User: How does a minibinder grip a surface where greasy patches lie among charged side chains? It has to cover the former without stranding the latter. The target is a tetratricopeptide repeat protein from Actinomycetes.

Target sequence: MSAEQQQIAELIATGNDGRMYATEPDRLRRLVRYELAREERLSQPELRQAGVGLIALGEYAEARRVLAAAVDRAAVPRQRVAALVNLGDAHRYSGDLGDAEPLYEQAIEIARAESPNTLHFALQHYGKHLIDARRPHLAVEVLTEVLAMRQRIGDPALVTATQEALSAARAAVGQRTI

Starting binder: DRRFTLSEAREEARKALSEAREKAAANPGLSDDERKALHAQAFYRVVKKYFKARGIDDEPDEDDMYDFFDEIFFWSR

Reply: It needs nonpolar groups for the patches and polar partners for the charges. All structures and binding effects here are computed, not measured, and may be mistaken.

User: Binder Trp75, in the tail after helix 3, rests against target Arg78, Ala82, His120 and Phe121. Would W75M hurt how this binder sticks?

Reply: No, likely no real effect. Methionine keeps target Phe121, adds Thr118 and gives up the rest. The contacts don't explain why that is tolerated here. The start remains the running best.

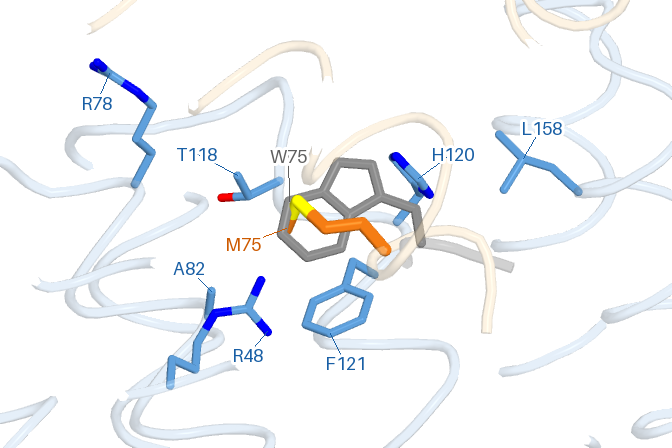
W75M near target Ala82, His120 and Phe121, with the old side chain gray, the new orange and target residues blue. Each close-up shows one of several predicted models, with close polar atoms joined by dashes; only those that persist from model to model count as bonds in the text.

User: Binder Leu6, in helix 1, touches target Asp155. Tail residue Arg77 lies on target Ile12 and Met20 and hydrogen-bonds to nearby backbone. If I introduce L6F and R77L, does binding go down?

Reply: No, it's predicted to hold steady. Both replacements keep the packing, though leucine drops those hydrogen bonds, suggesting they are dispensable. Neither edit is kept.

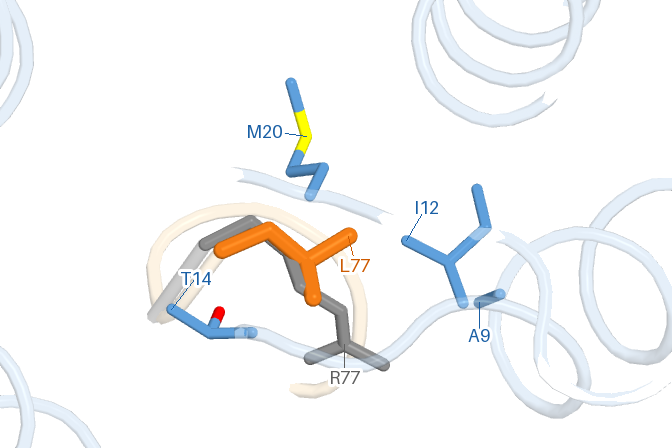
R77L beside target Ile12 and Met20.

User: Binder His39, in helix 2, touches target Ala3, and Asp67, in helix 3, pairs with target Arg78. Do L6N, H39Y and D67E render the binder less effective?

Reply: No, more effective in the predictions, making this the running best. Asn6 hydrogen-bonds to target Asp155, Tyr39 stays on Ala3, and Glu67 touches Arg78 without the salt bridge. The new hydrogen bond may help, but no edit is isolated.

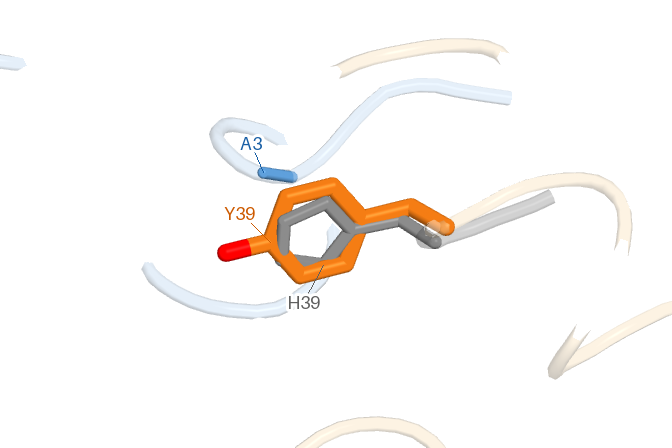
H39Y beside target Ala3.

User: Binder Arg21 pairs with target Glu10, Tyr66 covers target Met1, Gln5 and Pro45, and Glu67 meets target Arg78. Would R21K, Y66P and E67K hurt sticking?

Reply: Yes, they're predicted to hurt badly, and no reliable bound arrangement emerges. Proline may disrupt helix 3, and lysine may repel target Arg78.

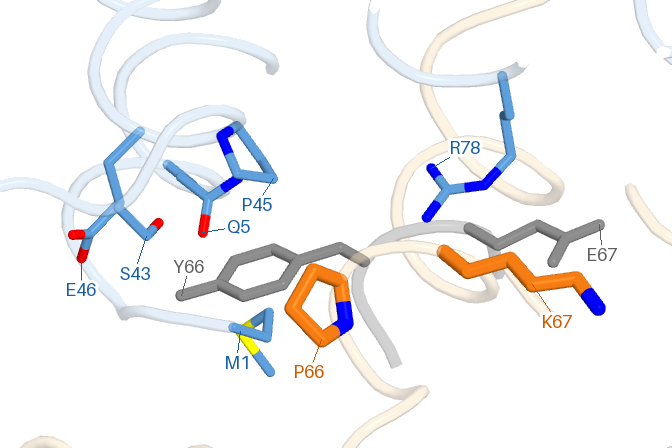
Y66P and E67K near target Met1, Pro45 and Arg78.

User: Binder Arg2, in the opening loop, only grazes target Ile153. With R2E, does binding go down?

Reply: No, it should hold steady. Glutamate finds no lasting partner, so this position seems peripheral. The running best stands.

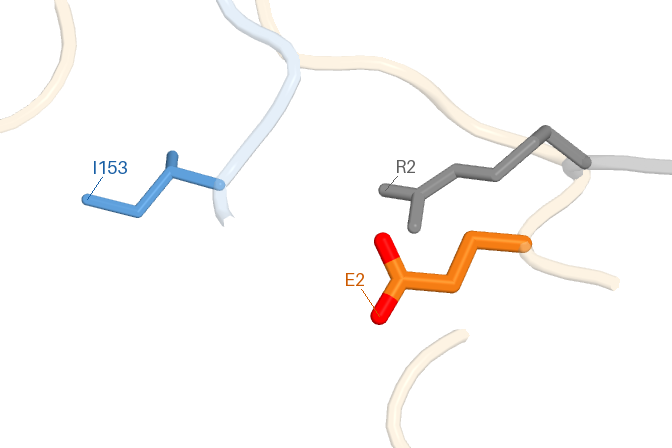
R2E near target Ile153.

User: Binder Tyr66 also hydrogen-bonds to target Ser43, while Trp75 covers target Ala82, His120 and Phe121. Do Y66V and W75Q render the binder less effective?

Reply: Yes, far less effective by prediction, with no trustworthy placement on the target. Removing two aromatic rings together probably costs too much packing.

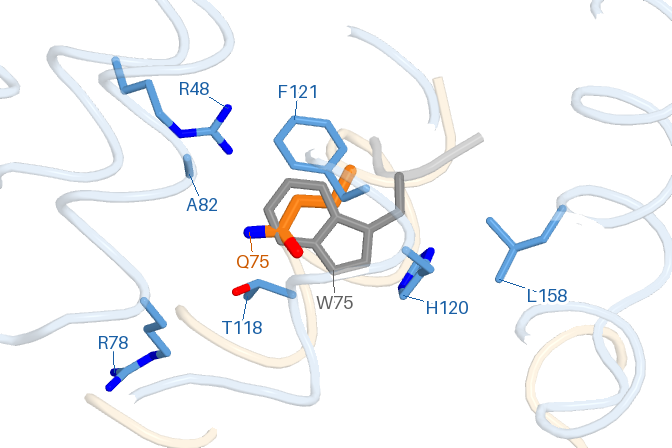
W75Q near target Ala82, His120 and Phe121.

User: Next to binder Trp75, Ser76 sits against target Ala157. Would W75M with S76K hurt?

Reply: Yes, the predicted loss is large. Met75 holds only target Arg78 and Phe121, and Lys76 merely brushes Ala157, Leu158 and Ala161. A long, charged side chain may suit that nonpolar spot poorly.

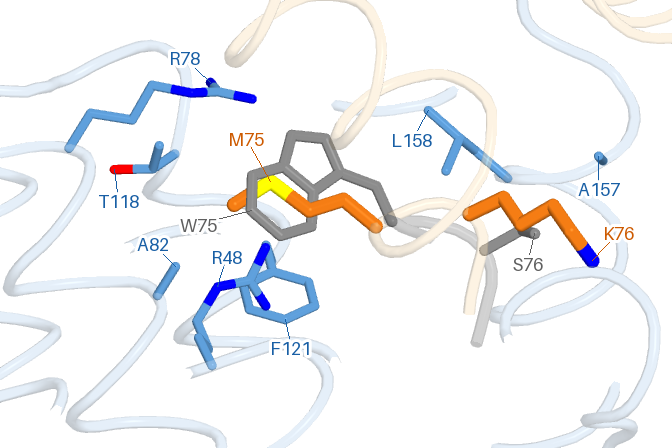
W75M and S76K near target Phe121, Ala157 and Leu158.

User: Binder Leu17 touches target Gln6, Ala40 has no lasting partner, and Glu67 leans on target Arg78. If I introduce L17N, A40R and E67F, does binding drop?

Reply: No, computed binding is about level. Asn17 keeps target Gln6, Arg40 skims Met1, and Phe67 spreads across Arg78, Asn117 and Thr118. Binder Asp64 now pairs with that arginine, perhaps compensating. None is carried forward.

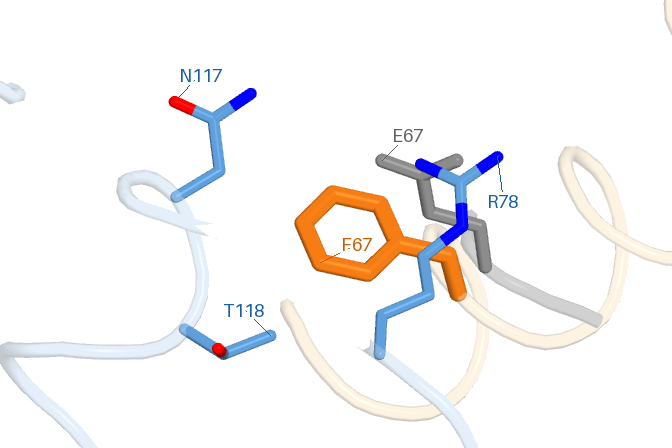
E67F beside target Arg78, Asn117 and Thr118.

User: Binder Arg10, in helix 1, forms a salt bridge with target Asp155, and Glu62 grazes target Met1. Do R10A and E62T make the binder less effective?

Reply: Yes, less effective as modelled. Neither replacement keeps a steady contact. The lost salt bridge is the likelier cause, since Glu62 hardly engages the target.

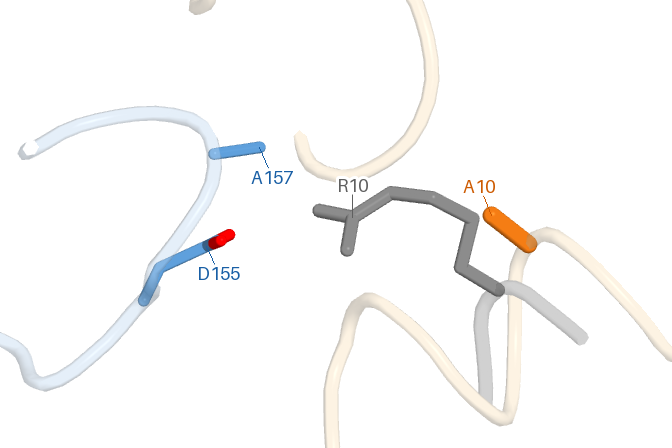
R10A near target Asp155 and Ala157.

User: Binder Tyr66 still lies on target Met1, Gln5 and Pro45, with Glu67 on target Arg78. Would Y66E and E67D hurt?

Reply: No, they should help, actually, and this becomes the running best. Glu66 keeps target Pro45, hydrogen-bonds to Gln79 and forms a salt bridge with Arg78, as does the restored Asp67. Surrounding that positive charge with acids plausibly outweighs losing the ring.

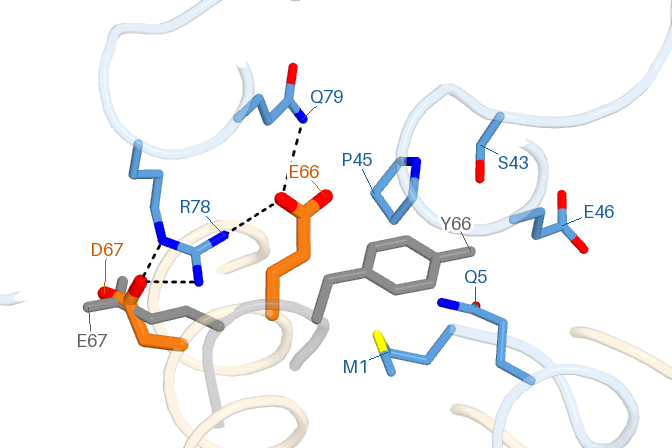
Y66E and E67D near target Pro45, Arg78 and Gln79.

User: In helix 2, binder Lys36 pairs with target Glu46, and Tyr39 now covers target Met1, Ser2, Ala3 and Gln6. If I introduce K36I and Y39D, does binding go down?

Reply: Yes, predicted binding drops sharply. Ile36 loses the salt bridge, while Asp39 covers less and sits near target Glu4. Lost packing and poorer charge matching probably both contribute.

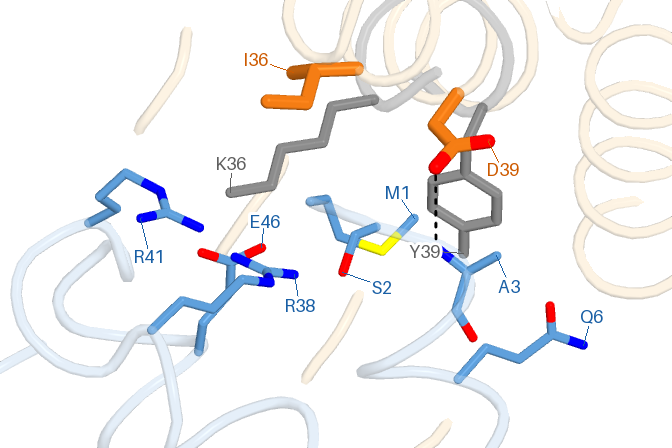
K36I and Y39D near target Met1, Ala3 and Glu46.

User: Binder Arg77 still rests on target Ile12 and Met20, hydrogen-bonding to the backbone of Ala9 and Ile12. Does R77F render the binder less effective?

Reply: No, it's predicted to be more effective, and becomes the running best. Phe77 packs against target Ala9, Ile12 and Met20, and its backbone still bonds to Lys128. This nonpolar patch seems to prefer a ring to a charge. Leucine, tried alongside L6F, brings no gain, so size or shape may matter too.

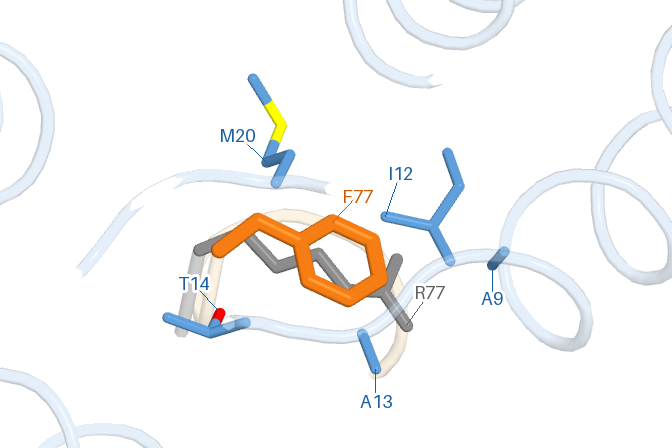
R77F against target Ala9, Ile12 and Met20.

User: Binder Trp75 now touches target Arg48, Ala82, His120 and Phe121. Would W75M hurt on this background?

Reply: Yes, here it's predicted to hurt. Methionine retains only target Phe121 and a backbone bond to Arg150, probably filling the space less well. An edit tolerated in one design can be costly in another.

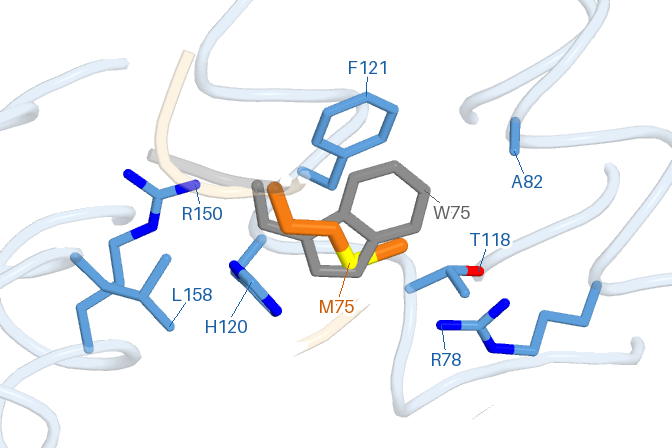
W75M near target Ala82, Phe121 and Arg150.

User: Binder Ala40 skims target Met1, and Glu62 has no steady partner. If I combine A40Q and E62D with W75M, does binding go down?

Reply: Yes, it's expected to drop. Gln40 and Asp62 gain nothing, and Met75 loses the same packing, which could account for the result.

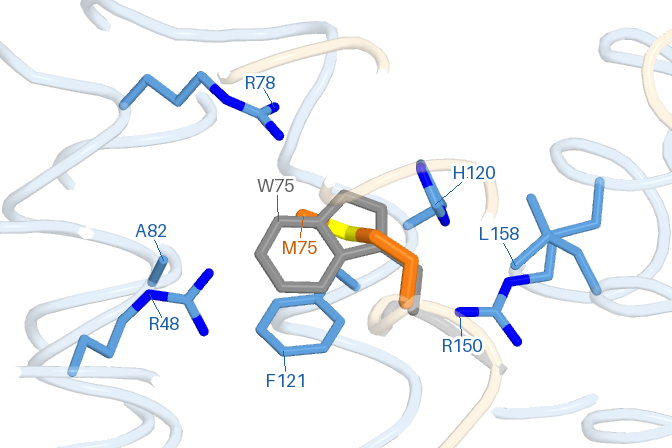
W75M near target Arg48, His120 and Phe121.

User: Binder Ser76 still touches target Ala157. Does S76R with W75M make the binder less effective?

Reply: Yes, less effective in the predictions. Arg76 only brushes target Ala9, Leu158 and Ala161, apparently not making up for Met75, which packs on just Thr118 and Phe121.

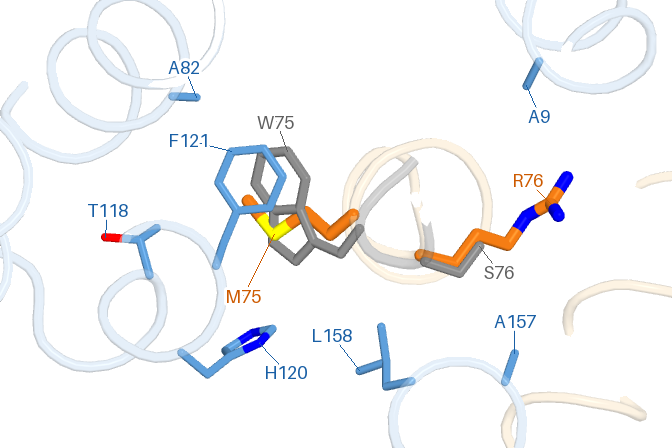
W75M and S76R near target Phe121, Ala157 and Leu158.

User: Binder Tyr39 covers the target's first residues. In helix 3, Phe69 lies on target Met1, Gln5 and Gln6, and Asp70 pairs with target Arg48 and Arg78. Would Y39F, F69Y and D70E hurt?

Reply: Yes, they're predicted to hurt greatly. Phe39 keeps only target Ala3, Tyr69 gains backbone hydrogen bonds but leaves Met1, and Glu70 loses Arg78. Even conservative edits can apparently spoil a close fit, though the blame can't be divided.

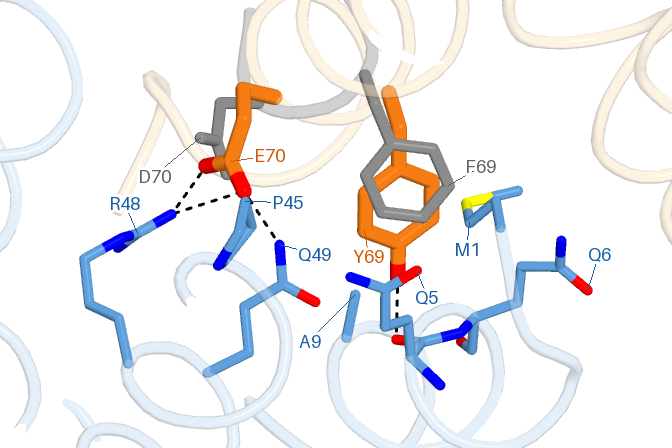
F69Y and D70E near target Met1, Gln5 and Arg48.

User: Binder Arg14 grazes target Gln6, Phe74 packs against target Ile8, Ala9, Gln49 and Val52, and Trp75 sits as before. With R14L, F74Q and W75F, does binding go down?

Reply: Yes, it drops steeply in the model, and the binder shifts position. Leu14 touches target Glu10 and Phe75 keeps Ala82 and Phe121, but Gln74 only hydrogen-bonds to Gln49. Abandoning that greasy patch is a likely cost.

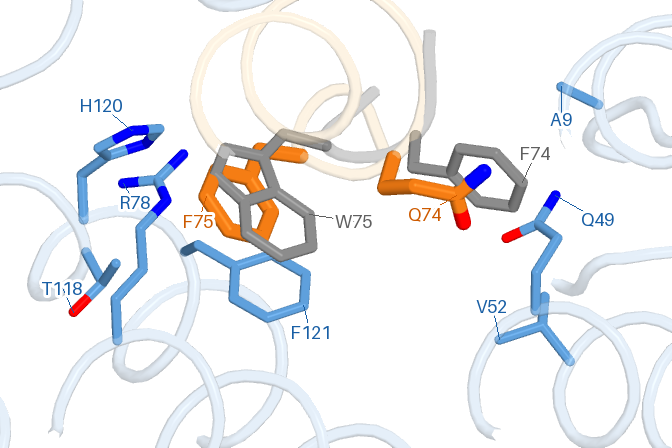
F74Q and W75F near target Gln49, Val52 and Phe121.

User: Binder Ala40 skims target Met1, and Glu66 engages target Pro45, Arg78 and Gln79. Do A40P and E66G render the binder less effective?

Reply: Yes, predicted binding is weaker. Pro40 still skims Met1, while Gly66 loses its partners. Both residues can also destabilize helices.

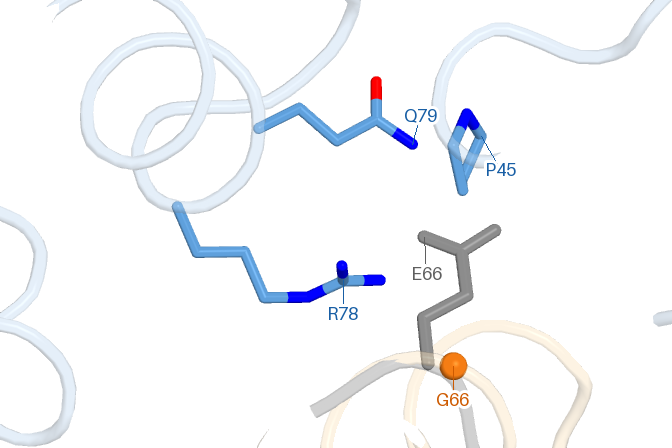
E66G near target Pro45, Arg78 and Gln79.

User: Which design comes out best, and what does this target want?

Reply: The design carrying L6N, H39Y, Y66E and R77F, with Asp67 restored. It is predicted to bind far better than the start, with a confidently modelled interface.

Final binder: DRRFTNSEAREEARKALSEAREKAAANPGLSDDERKALYAQAFYRVVKKYFKARGIDDEPDEDDMEDFFDEIFFWSF

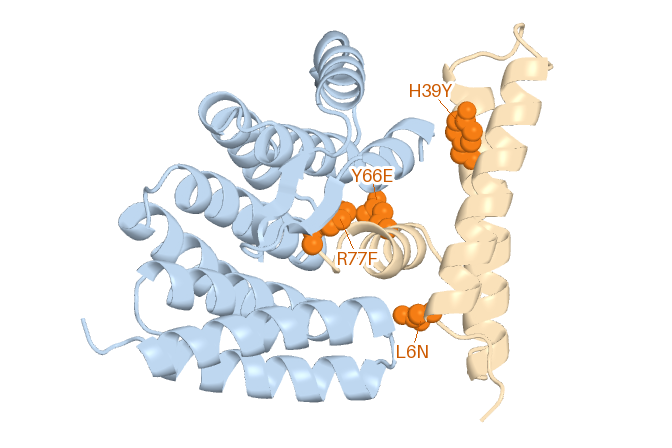
The final complex, with the target pale blue, the binder pale orange and side chains differing from the start as orange spheres.

The predictions favor aromatic side chains at the end of the binder: Phe74 on target Ile8 and Val52, Trp75 on target Ala82, His120 and Phe121, and Phe77 on target Ile12 and Met20. Binder Tyr39 and Phe69 cover the target's N-terminus.

They also favor matched charges: acids at binder positions 66, 67 and 70 around target Arg78, binder Lys36 facing target Glu46, and binder Arg10, with Asn6 alongside, facing target Asp155.

They disfavor shrinking Trp75, polar residues at binder positions 74 and 75, long basic ones at 76, an acid at 39, and helix breakers at 66. Most of these come from combined edits, so the clearest single-position preferences are Phe77 and, in the final design, Trp75.